A loop arginine, followed directly by an aspartate, stood out in an acid-rich site on the target, a bacterial protein of the NAD-dependent epimerase/dehydratase family. The binder was an antibody Fv. Every structure and binding effect described here was predicted by computation, and none was measured.

Target sequence: MSRILVTGATGKLGKTVIETLLKKMPANQIVALVRDEAKAADFKAKGVDIRFGDYDDRSSLDRAMQGAEKVLLISGGNAKNGLEQHQNVVDAAKQAGVKCMAYTSRCLKDRNTLGL

Starting design: VH: EVQLQESGPSLVKPSQTLSLTCSVTGDSVTRNYWSWIRKFPGNKLEYMGYIYHNGNTYYHPSLKSRISITRDTSKNQYYLQLNSVTTEDTATYYCARNKAYYWGQGTSVTVSS VL: DIVLTQSPATLSVTPGDSVSLSCRASQSVDDYLHWYQQKSHESPRLLIKYARNLMSGIPSRFSGSGSGTDFTLSINSVETEDFGMYFCQQGYEYPLTFGGGTKLEIK

Structure prediction before any mutation:
């Protein structure tokens, strides 16, 4: 059973990704990483696993990554230090033993070209 | 429980180097951001900079020529060095984790002849 | 640098009053706005991160709202332990900056 964690899950691209994944796999295999769980209520109602993560709080990322096999890193941060925040996610995923990561740059078609 | 404790001199003369230590328990200085923040008389706060888990540092542009933040992973400590101090560096100095989320107790430093 | 302007500078209230503290950013910081409390002789304590996310252990009478440039910290029914300084801080862009603070004091 493969668990896919999606960052930026409440952003425009992230919502589209989760909606697409819901057509292809069970909701309980999808983990949505969010900073504000209230914004993910629709996904929670559909059975998606909602986890809190703060890119400036490494411990929150370590907890969120538990049990994830794959991570889709969606470039959706608005802060000007966004590359730094993405590195924090990569580091937490490596520590948790995540075996596959993909990265997207706000374009849905770029997601699949990163291959992990 | 994570604790941060500042230590160092309370009085430093102008032109000298201010050196402070932050001792960390309950977490590792090789994880997250470890910062120095100071509060001037009059309640003005300034984010001075950090050392990140990979050893990279960030310094406020106005301090860049005089500031150094380093760490000793074996002691689980990190340090502030501020060169060529003036009376304008008189402040309460705080260490902080996760940039500015969790603060130490603070240590008052006066720069005076 | 992003300037955070807090108003009022001082807010005098009686325990039981409900209050709102303002923080205005010189440019958009999205939701990268955090609120801190500092009581006399204590270090700052994080109350709210990302505009509205209440930290564990902070009483529910505290709440935050806003995005972009205008942010509010609200305290419903102020208690005597709430008096002190309140600071906002932006995490959107370096250098990270703080507001000048609002002093909440007993009337």
């Amino acid at each position: 059973m493969s668990r896919i964690l999606v960052t930026g899950a409440t952003g425009k691209l992230g919502k589209t990704v989760i909606e697409t994944l819901l057509k292809k796999m069970p909701a309980n295999q999808i983990v949505a990483l969010v900073r504000d769980e209230a914004k993910a209520a629709d996904f929670k109602a559909k059975g998606v696993d909602i986890r809190f993560g703060d890119y400036d709080d490494r411990s929150s990322l370590d907890r969120a990554m538990q049990g994830a096999e794959k991570v889709l890193l969606i470039s959706g941060g608005n802060a000007k230090n966004g590359l730094e925040q993405h590195q924090n996610v990569v580091d937490a995923a490596k520590q948790a033993g995540v075996k596959c990561m993909a990265y997207t740059s706000r374009c849905l078609k770029d997601r699949n070209t990163l291959g992990l | 429980e994570v604790q941060l404790q500042e230590s160092g001199p309370s009085l430093v003369k102008p032109s000298q180097t201010l050196s402070l230590t932050c001792s960390v328990t309950g977490d590792s200085v090789t994880r997250n951001y470890w910062s120095w923040i100071r509060k001037f008389p009059g309640n003005k706060l300034e984010y001075m900079g950090y050392i990140y888990h990979n050893g990279n540092t960030y310094y406020h542009p106005s301090l860049k020529s005089r500031i150094s933040i380093t760490r000793d992973t074996s002691k689980n400590q990190y340090y502030l060095q501020l060169n060529s101090v003036t009376t304008e560096d008189t402040a309460t100095y705080y260490c902080a984790r996760n940039k500015a989320y969790y603060w130490g107790q603070g240590t008052s430093v006066t720069v005076s002849s | 640098d992003i300037v955070l302007t807090q108003s009022p500078a001082t807010l005098s209230v009686t325990p039981g009053d409900s209050v709102s503290l303002s923080c205005r950013a010189s440019q958009s910081v999205d939701d990268y706005l955090h609120w801190y409390q500092q009581k006399s002789h204590e270090s700052p304590r994080l109350l709210i991160k990302y505009a509205r996310n209440l930290m564990s252990g902070i009483p529910s009478r505290f709440s935050g709202s806003g995005s972009g440039t205008d942010f509010t910290l609200s305290i419903n029914s102020v208690e005597t332990e709430d008096f002190g300084m309140y600071f906002c801080q932006q995490g959107y862009e370096y250098p990270l900056t703080f507001g000048g603070g609002t002093k909440l004091e007993i009337k």

Numbering runs sequentially along each chain. Binder residues are marked HC (heavy chain) or LC (light chain), and unmarked residues, such as that arginine, R35, are the target's. Each trial was compared with the baseline, the best design up to then.

## Trial 1: HC 101

HC Y101→R was predicted to weaken binding greatly. The tyrosine, in CDR-H3, had packed against D54 and hydrogen-bonded to it. Arginine might seem a natural partner for aspartate, but the variant had no reliable pose, suggesting that charge could not replace the ring's fit.

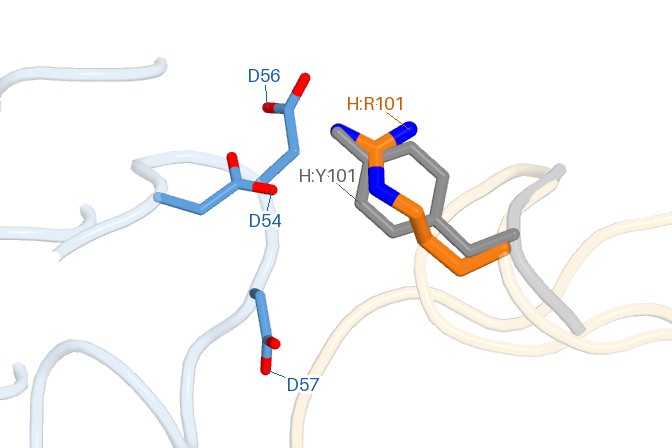
HC Y101→R is overlaid on the earlier design's pose near D54, D56 and D57, with the old side chain gray, the new one orange and target residues blue. Throughout, dashed lines are the polar contacts of just the one model drawn; the description keeps to bonds found in a majority of the models.

## Trial 2: HC 98 and LC 50

Together, HC N98→K and LC Y50→N were computed to be highly unfavorable. The CDR-H3 asparagine had rested on D57, while the CDR-L2 tyrosine had lain against R35 and D54, hydrogen-bonding to the latter. Losing that broad surface may have hurt, but no dependable pose emerged and neither mutation was tested alone.

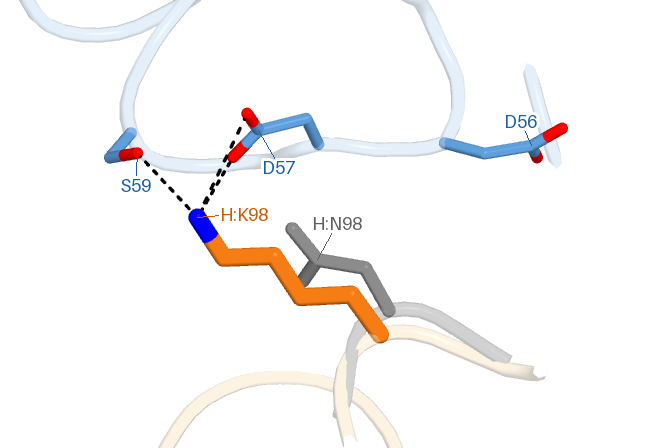
HC N98→K is shown with D56, D57 and S59.

## Trial 3: HC 33 and HC 50

A large weakening of binding was predicted for HC Y33→R with HC Y50→R. Both tyrosines, in CDR-H1 and CDR-H2, had hydrogen-bonded to E84, and HC Y33 also to N88. The complex could not be modelled with confidence. Two flexible, mutually repelling arginines were perhaps poor substitutes for rigid rings.

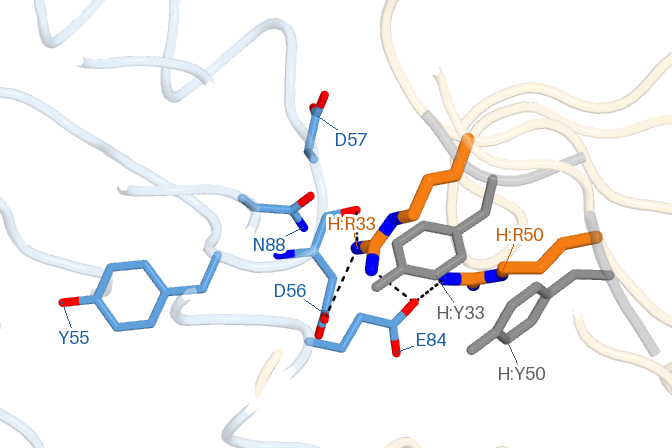
HC Y33→R and HC Y50→R appear with Y55, D56, D57, E84 and N88.

## Trial 4: LC 50 and LC 94

LC Y50→D plus LC Y94→E was computed to be very unfavorable, and the pose became uncertain. LC Y94, in CDR-L3, had packed on N81 and hydrogen-bonded to E84. The mutations put acids where tyrosines had bonded to D54 and E84, so repulsion was a plausible cause.

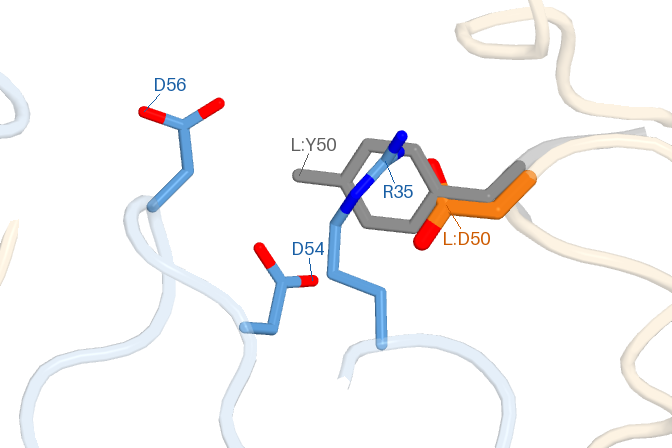
LC Y50→D is drawn beside R35, D54 and D56.

## Trial 5: HC 52 and LC 50

HC Y52→F with LC Y50→F was predicted to strengthen binding, and the pair became the baseline. In CDR-H2, HC F52 gave up a hydrogen bond to N88 but packed across E84, Q87 and N88. LC F50 lost its bond to D54 while still lying against R35 and D54.

Nearby, HC Y33 traded its hydrogen bonds to E84 and N88 for one to D56, and LC D31 gained a salt bridge to K39. The hydroxyls seemed dispensable, though neither mutation could be credited separately.

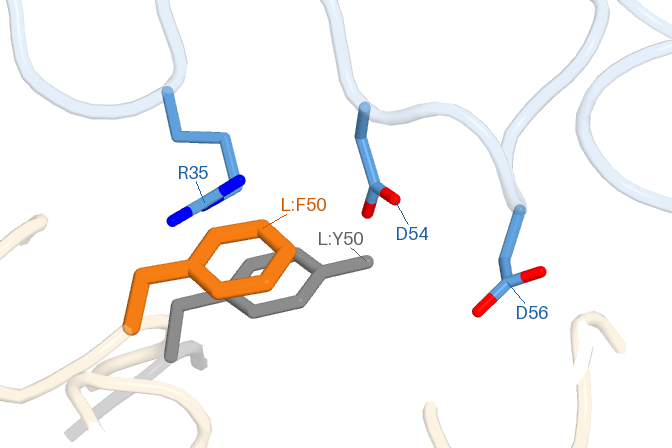
LC Y50→F is shown with R35, D54 and D56.

## Trial 6: HC 52 and LC 50

Predicted binding was essentially unchanged by HC F52→R with LC F50→I, so the baseline stayed. The arginine exchanged the ring's packing for a hydrogen bond to N88, and HC K99 regained a salt bridge to E84. Isoleucine still covered R35 and D54, suggesting that a nonpolar side chain could serve there without being aromatic.

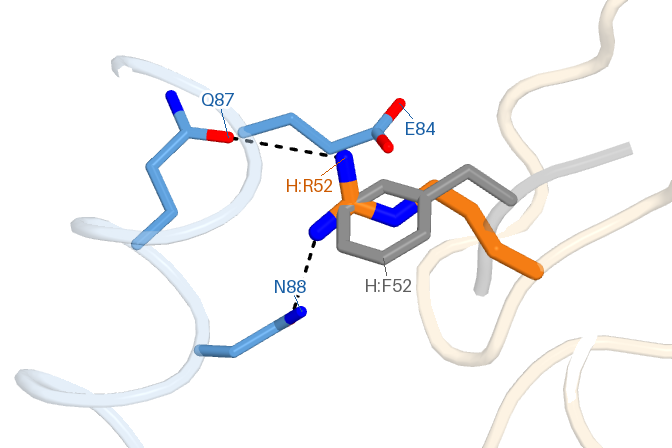
HC F52→R appears with E84, Q87 and N88.

## Trial 7: LC 94

On its own, LC Y94→L was computed to be unfavorable. Leucine still touched N81 but could not make the hydrogen bond that tyrosine formed with it in this baseline. HC Y33 also lost its bond to D56. The position apparently preferred tyrosine's reach or polar tip.

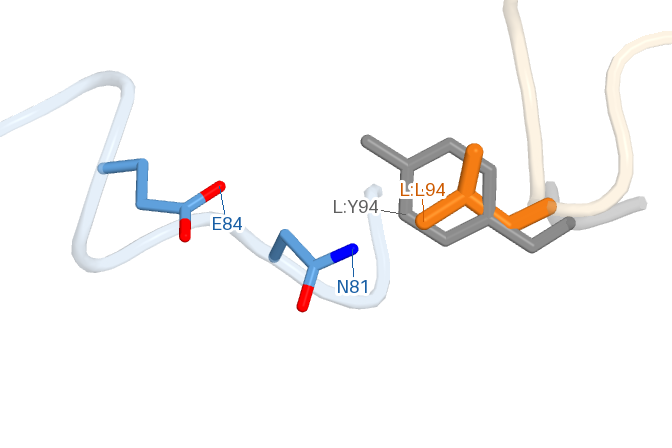
LC Y94→L is drawn near N81 and E84.

## Trial 8: LC 50 and LC 93

Combining LC F50→R and LC E93→Y was predicted to weaken binding severely. No trustworthy pose was found. The first mutation put a positive charge where the ring had met R35, and the second removed a CDR-L3 salt bridge to K80. Either could have been responsible.

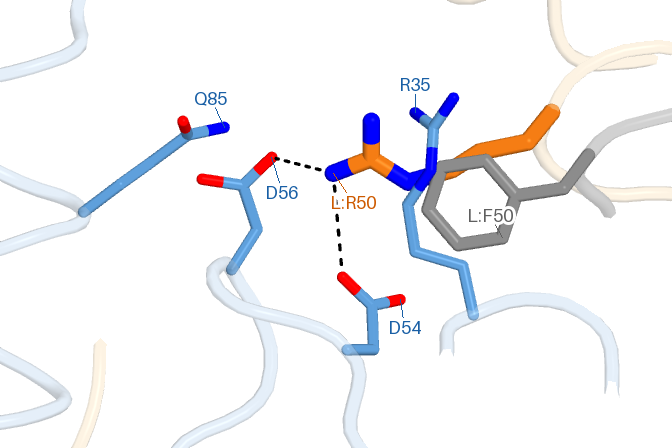
LC F50→R is shown among R35, D54, D56 and Q85.

## Trial 9: HC 52 and LC 91

HC F52→Y with LC G91→L was computed to be strongly unfavorable, leaving the binder without a well-defined placement. Tyrosine had been accommodated at HC 52 in the starting design, so suspicion fell on the leucine. LC G91 had made no steady target contact, but a side chain there may have crowded or distorted CDR-L3.

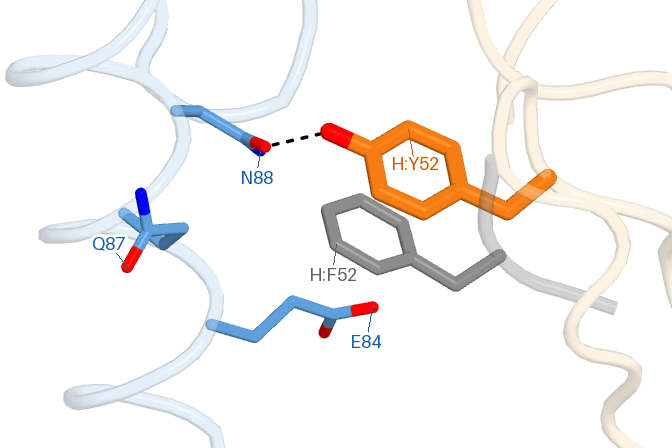
HC F52→Y appears beside E84, Q87 and N88.

## Trial 10: HC 98 and HC 99

Weaker binding was predicted for HC N98→A with HC K99→R. Alanine only grazed D56 and D57, as asparagine had in the baseline, and arginine preserved lysine's packing and salt bridge with D56. Elsewhere, hydrogen bonds were both lost and gained, so the contacts offered no clear explanation.

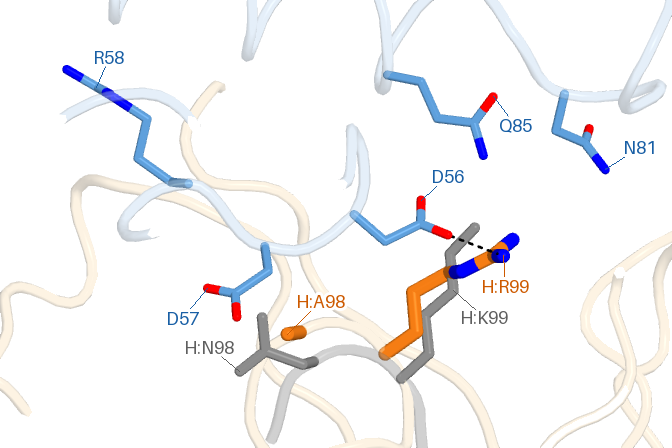
HC K99→R and HC N98→A are drawn with D56, D57, R58, N81 and Q85.

## Trial 11: HC 98 and LC 32

HC N98→Y with LC Y32→I was computed to be favorable, and both were carried forward. The new tyrosine packed on D57, which asparagine had hardly reached. In CDR-L1, isoleucine kept the packing on R35 but lost a hydrogen bond to it. Fuller contact with D57 was a plausible source of the gain, although the mutations were not separated.

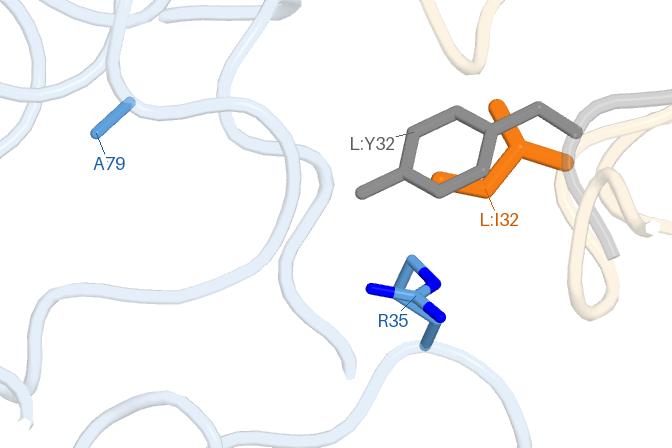
LC Y32→I is shown with R35 and A79.

## Trial 12: HC 56 and LC 94

The pairing of HC N56→S and LC Y94→G was predicted to weaken binding sharply. Serine, in CDR-H2, made a hydrogen bond to E84, which asparagine had only brushed. Glycine, however, gave up the packing on N81 and scarcely reached K80. Given trial 7, the missing tyrosine was the likelier cause.

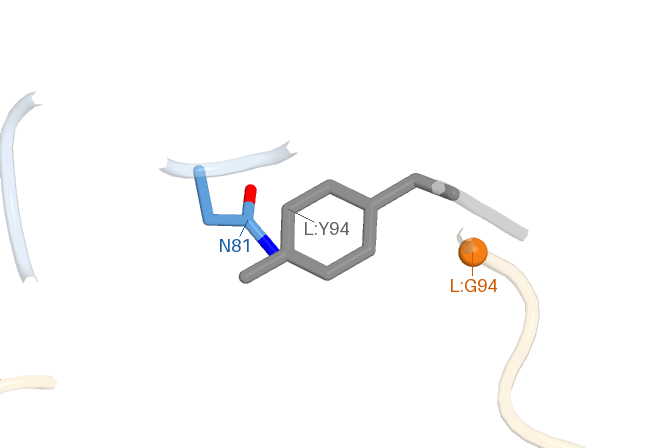
LC Y94→G appears next to N81.

## Trial 13: HC 33 and LC 94

HC Y33→K together with LC Y94→T was computed to be very unfavorable and gave no credible pose. HC Y33 had hydrogen-bonded to D56 and packed on D56 and E84, while LC Y94 had rested on N81. A lysine near two acids apparently could not make up for losing both rings.

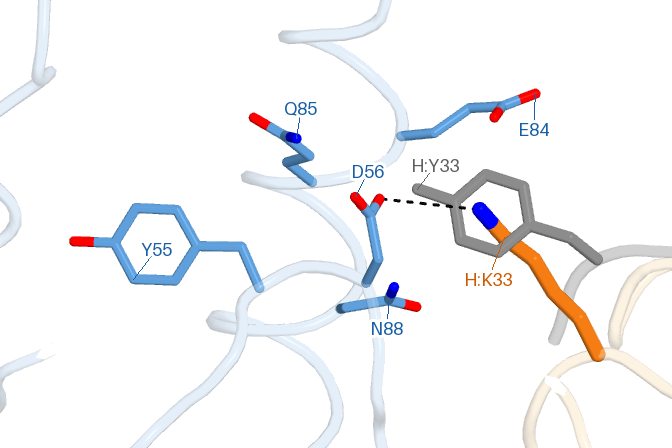
HC Y33→K is drawn with Y55, D56, E84, Q85 and N88.

## Trial 14: LC 53

LC N53→R was predicted to strengthen binding and entered the baseline. This CDR-L2 asparagine had hydrogen-bonded to the backbone of R35. Arginine instead formed a salt bridge with E37 and packed on the target's F52. Its length and charge probably paid off by reaching new partners without sacrificing a ring.

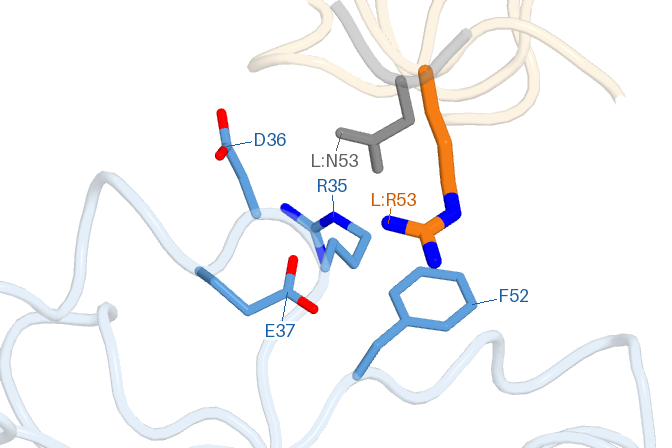
LC N53→R is shown with the target's R35, D36, E37 and F52.

## Trial 15: HC 98 and LC 92

For HC Y98→S with LC Y92→F, the computed effect was highly unfavorable. Serine still touched D57, with much less surface to offer. In CDR-L3, LC 92 lost its backbone hydrogen bond to N81 and had no lasting target contact. HC Y33 also lost its bond to D56, and HC R31 came close to the like-charged R58.

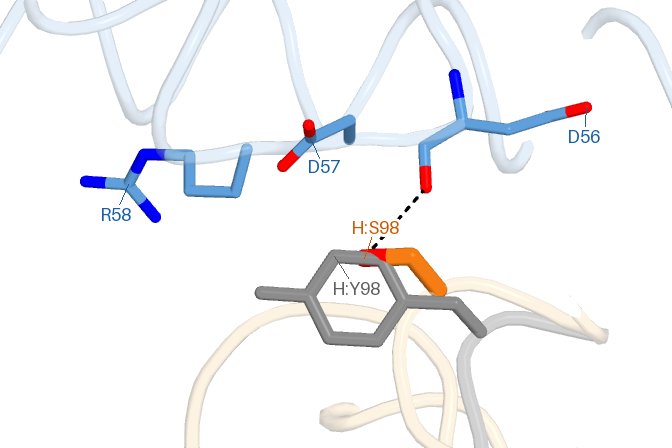
HC Y98→S appears with D56, D57 and R58.

## Trial 16: LC 92

LC Y92→F alone was computed to be about neutral and was not kept. The backbone hydrogen bond to N81 survived, and the ring packed on K80. The hydroxyl therefore seemed unimportant, which pointed to HC Y98→S, alone or in combination, as the problem in trial 15.

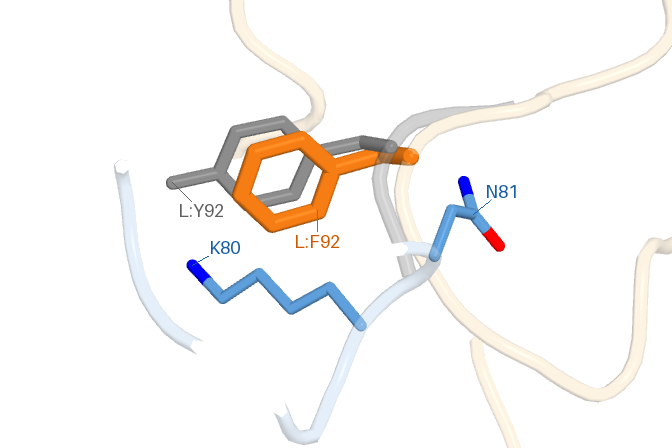
LC Y92→F is drawn beside K80 and N81.

## Trial 17: LC 32 and LC 49

LC I32→E with LC K49→H was predicted to weaken binding. Glutamate added a salt bridge to R35, but histidine, in the framework, lost lysine's bridge to D54 and packed on the target's F52 instead. The pose shifted, and HC Y50 lost its hold on E84. The new charge pair apparently did not offset these losses.

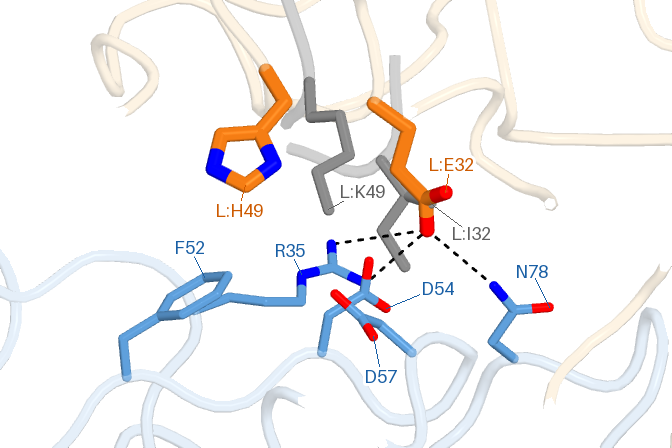
LC I32→E and LC K49→H are shown with the target's R35, F52, D54, D57 and N78.

## What the predictions favored

The best design came from trial 14 and carried HC Y52→F, HC N98→Y, LC Y32→I, LC Y50→F and LC N53→R. Its interface was modelled confidently, and it was predicted to bind far more strongly than the starting design.

Final design: VH: EVQLQESGPSLVKPSQTLSLTCSVTGDSVTRNYWSWIRKFPGNKLEYMGYIFHNGNTYYHPSLKSRISITRDTSKNQYYLQLNSVTTEDTATYYCARYKAYYWGQGTSVTVSS VL: DIVLTQSPATLSVTPGDSVSLSCRASQSVDDILHWYQQKSHESPRLLIKFARRLMSGIPSRFSGSGSGTDFTLSINSVETEDFGMYFCQQGYEYPLTFGGGTKLEIK

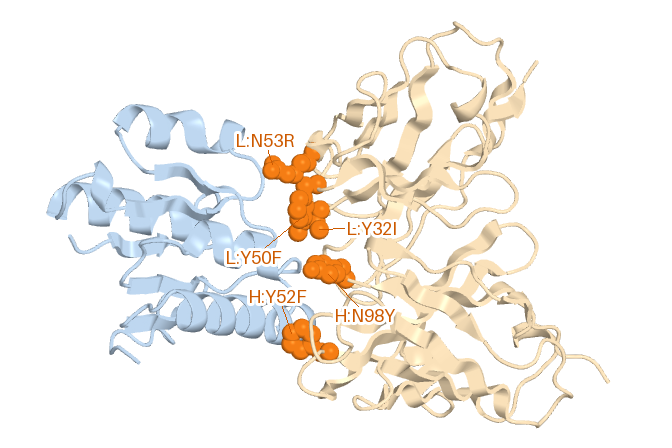
The whole final complex shows the target in pale blue, the binder in pale orange and side chains that differ from the start as orange spheres.

The predictions favored rings against this acidic surface: HC Y101 on D54, HC Y98 on D57, HC Y33 on D56 and E84, and HC Y50 on E84. LC Y94 covered N81, and every variant replacing it fared worse. Nonpolar side chains suited LC 32 and LC 50 against R35, while phenylalanine suited HC 52 against E84, Q87 and N88. At LC 92, which bonded through its backbone, either tyrosine or phenylalanine served.

The favored design placed its charges beside specific partners: HC K99 with D56, LC K49 with D54, LC R52 with D36, LC R53 with E37, and LC D31 with R35 and K39. The predictions argued against trading the tyrosine at HC 101 for a charge and, with less certainty because the mutations came in pairs, against charges at HC 33, HC 50 or LC 50, serine at HC 98 and bulk at LC 91.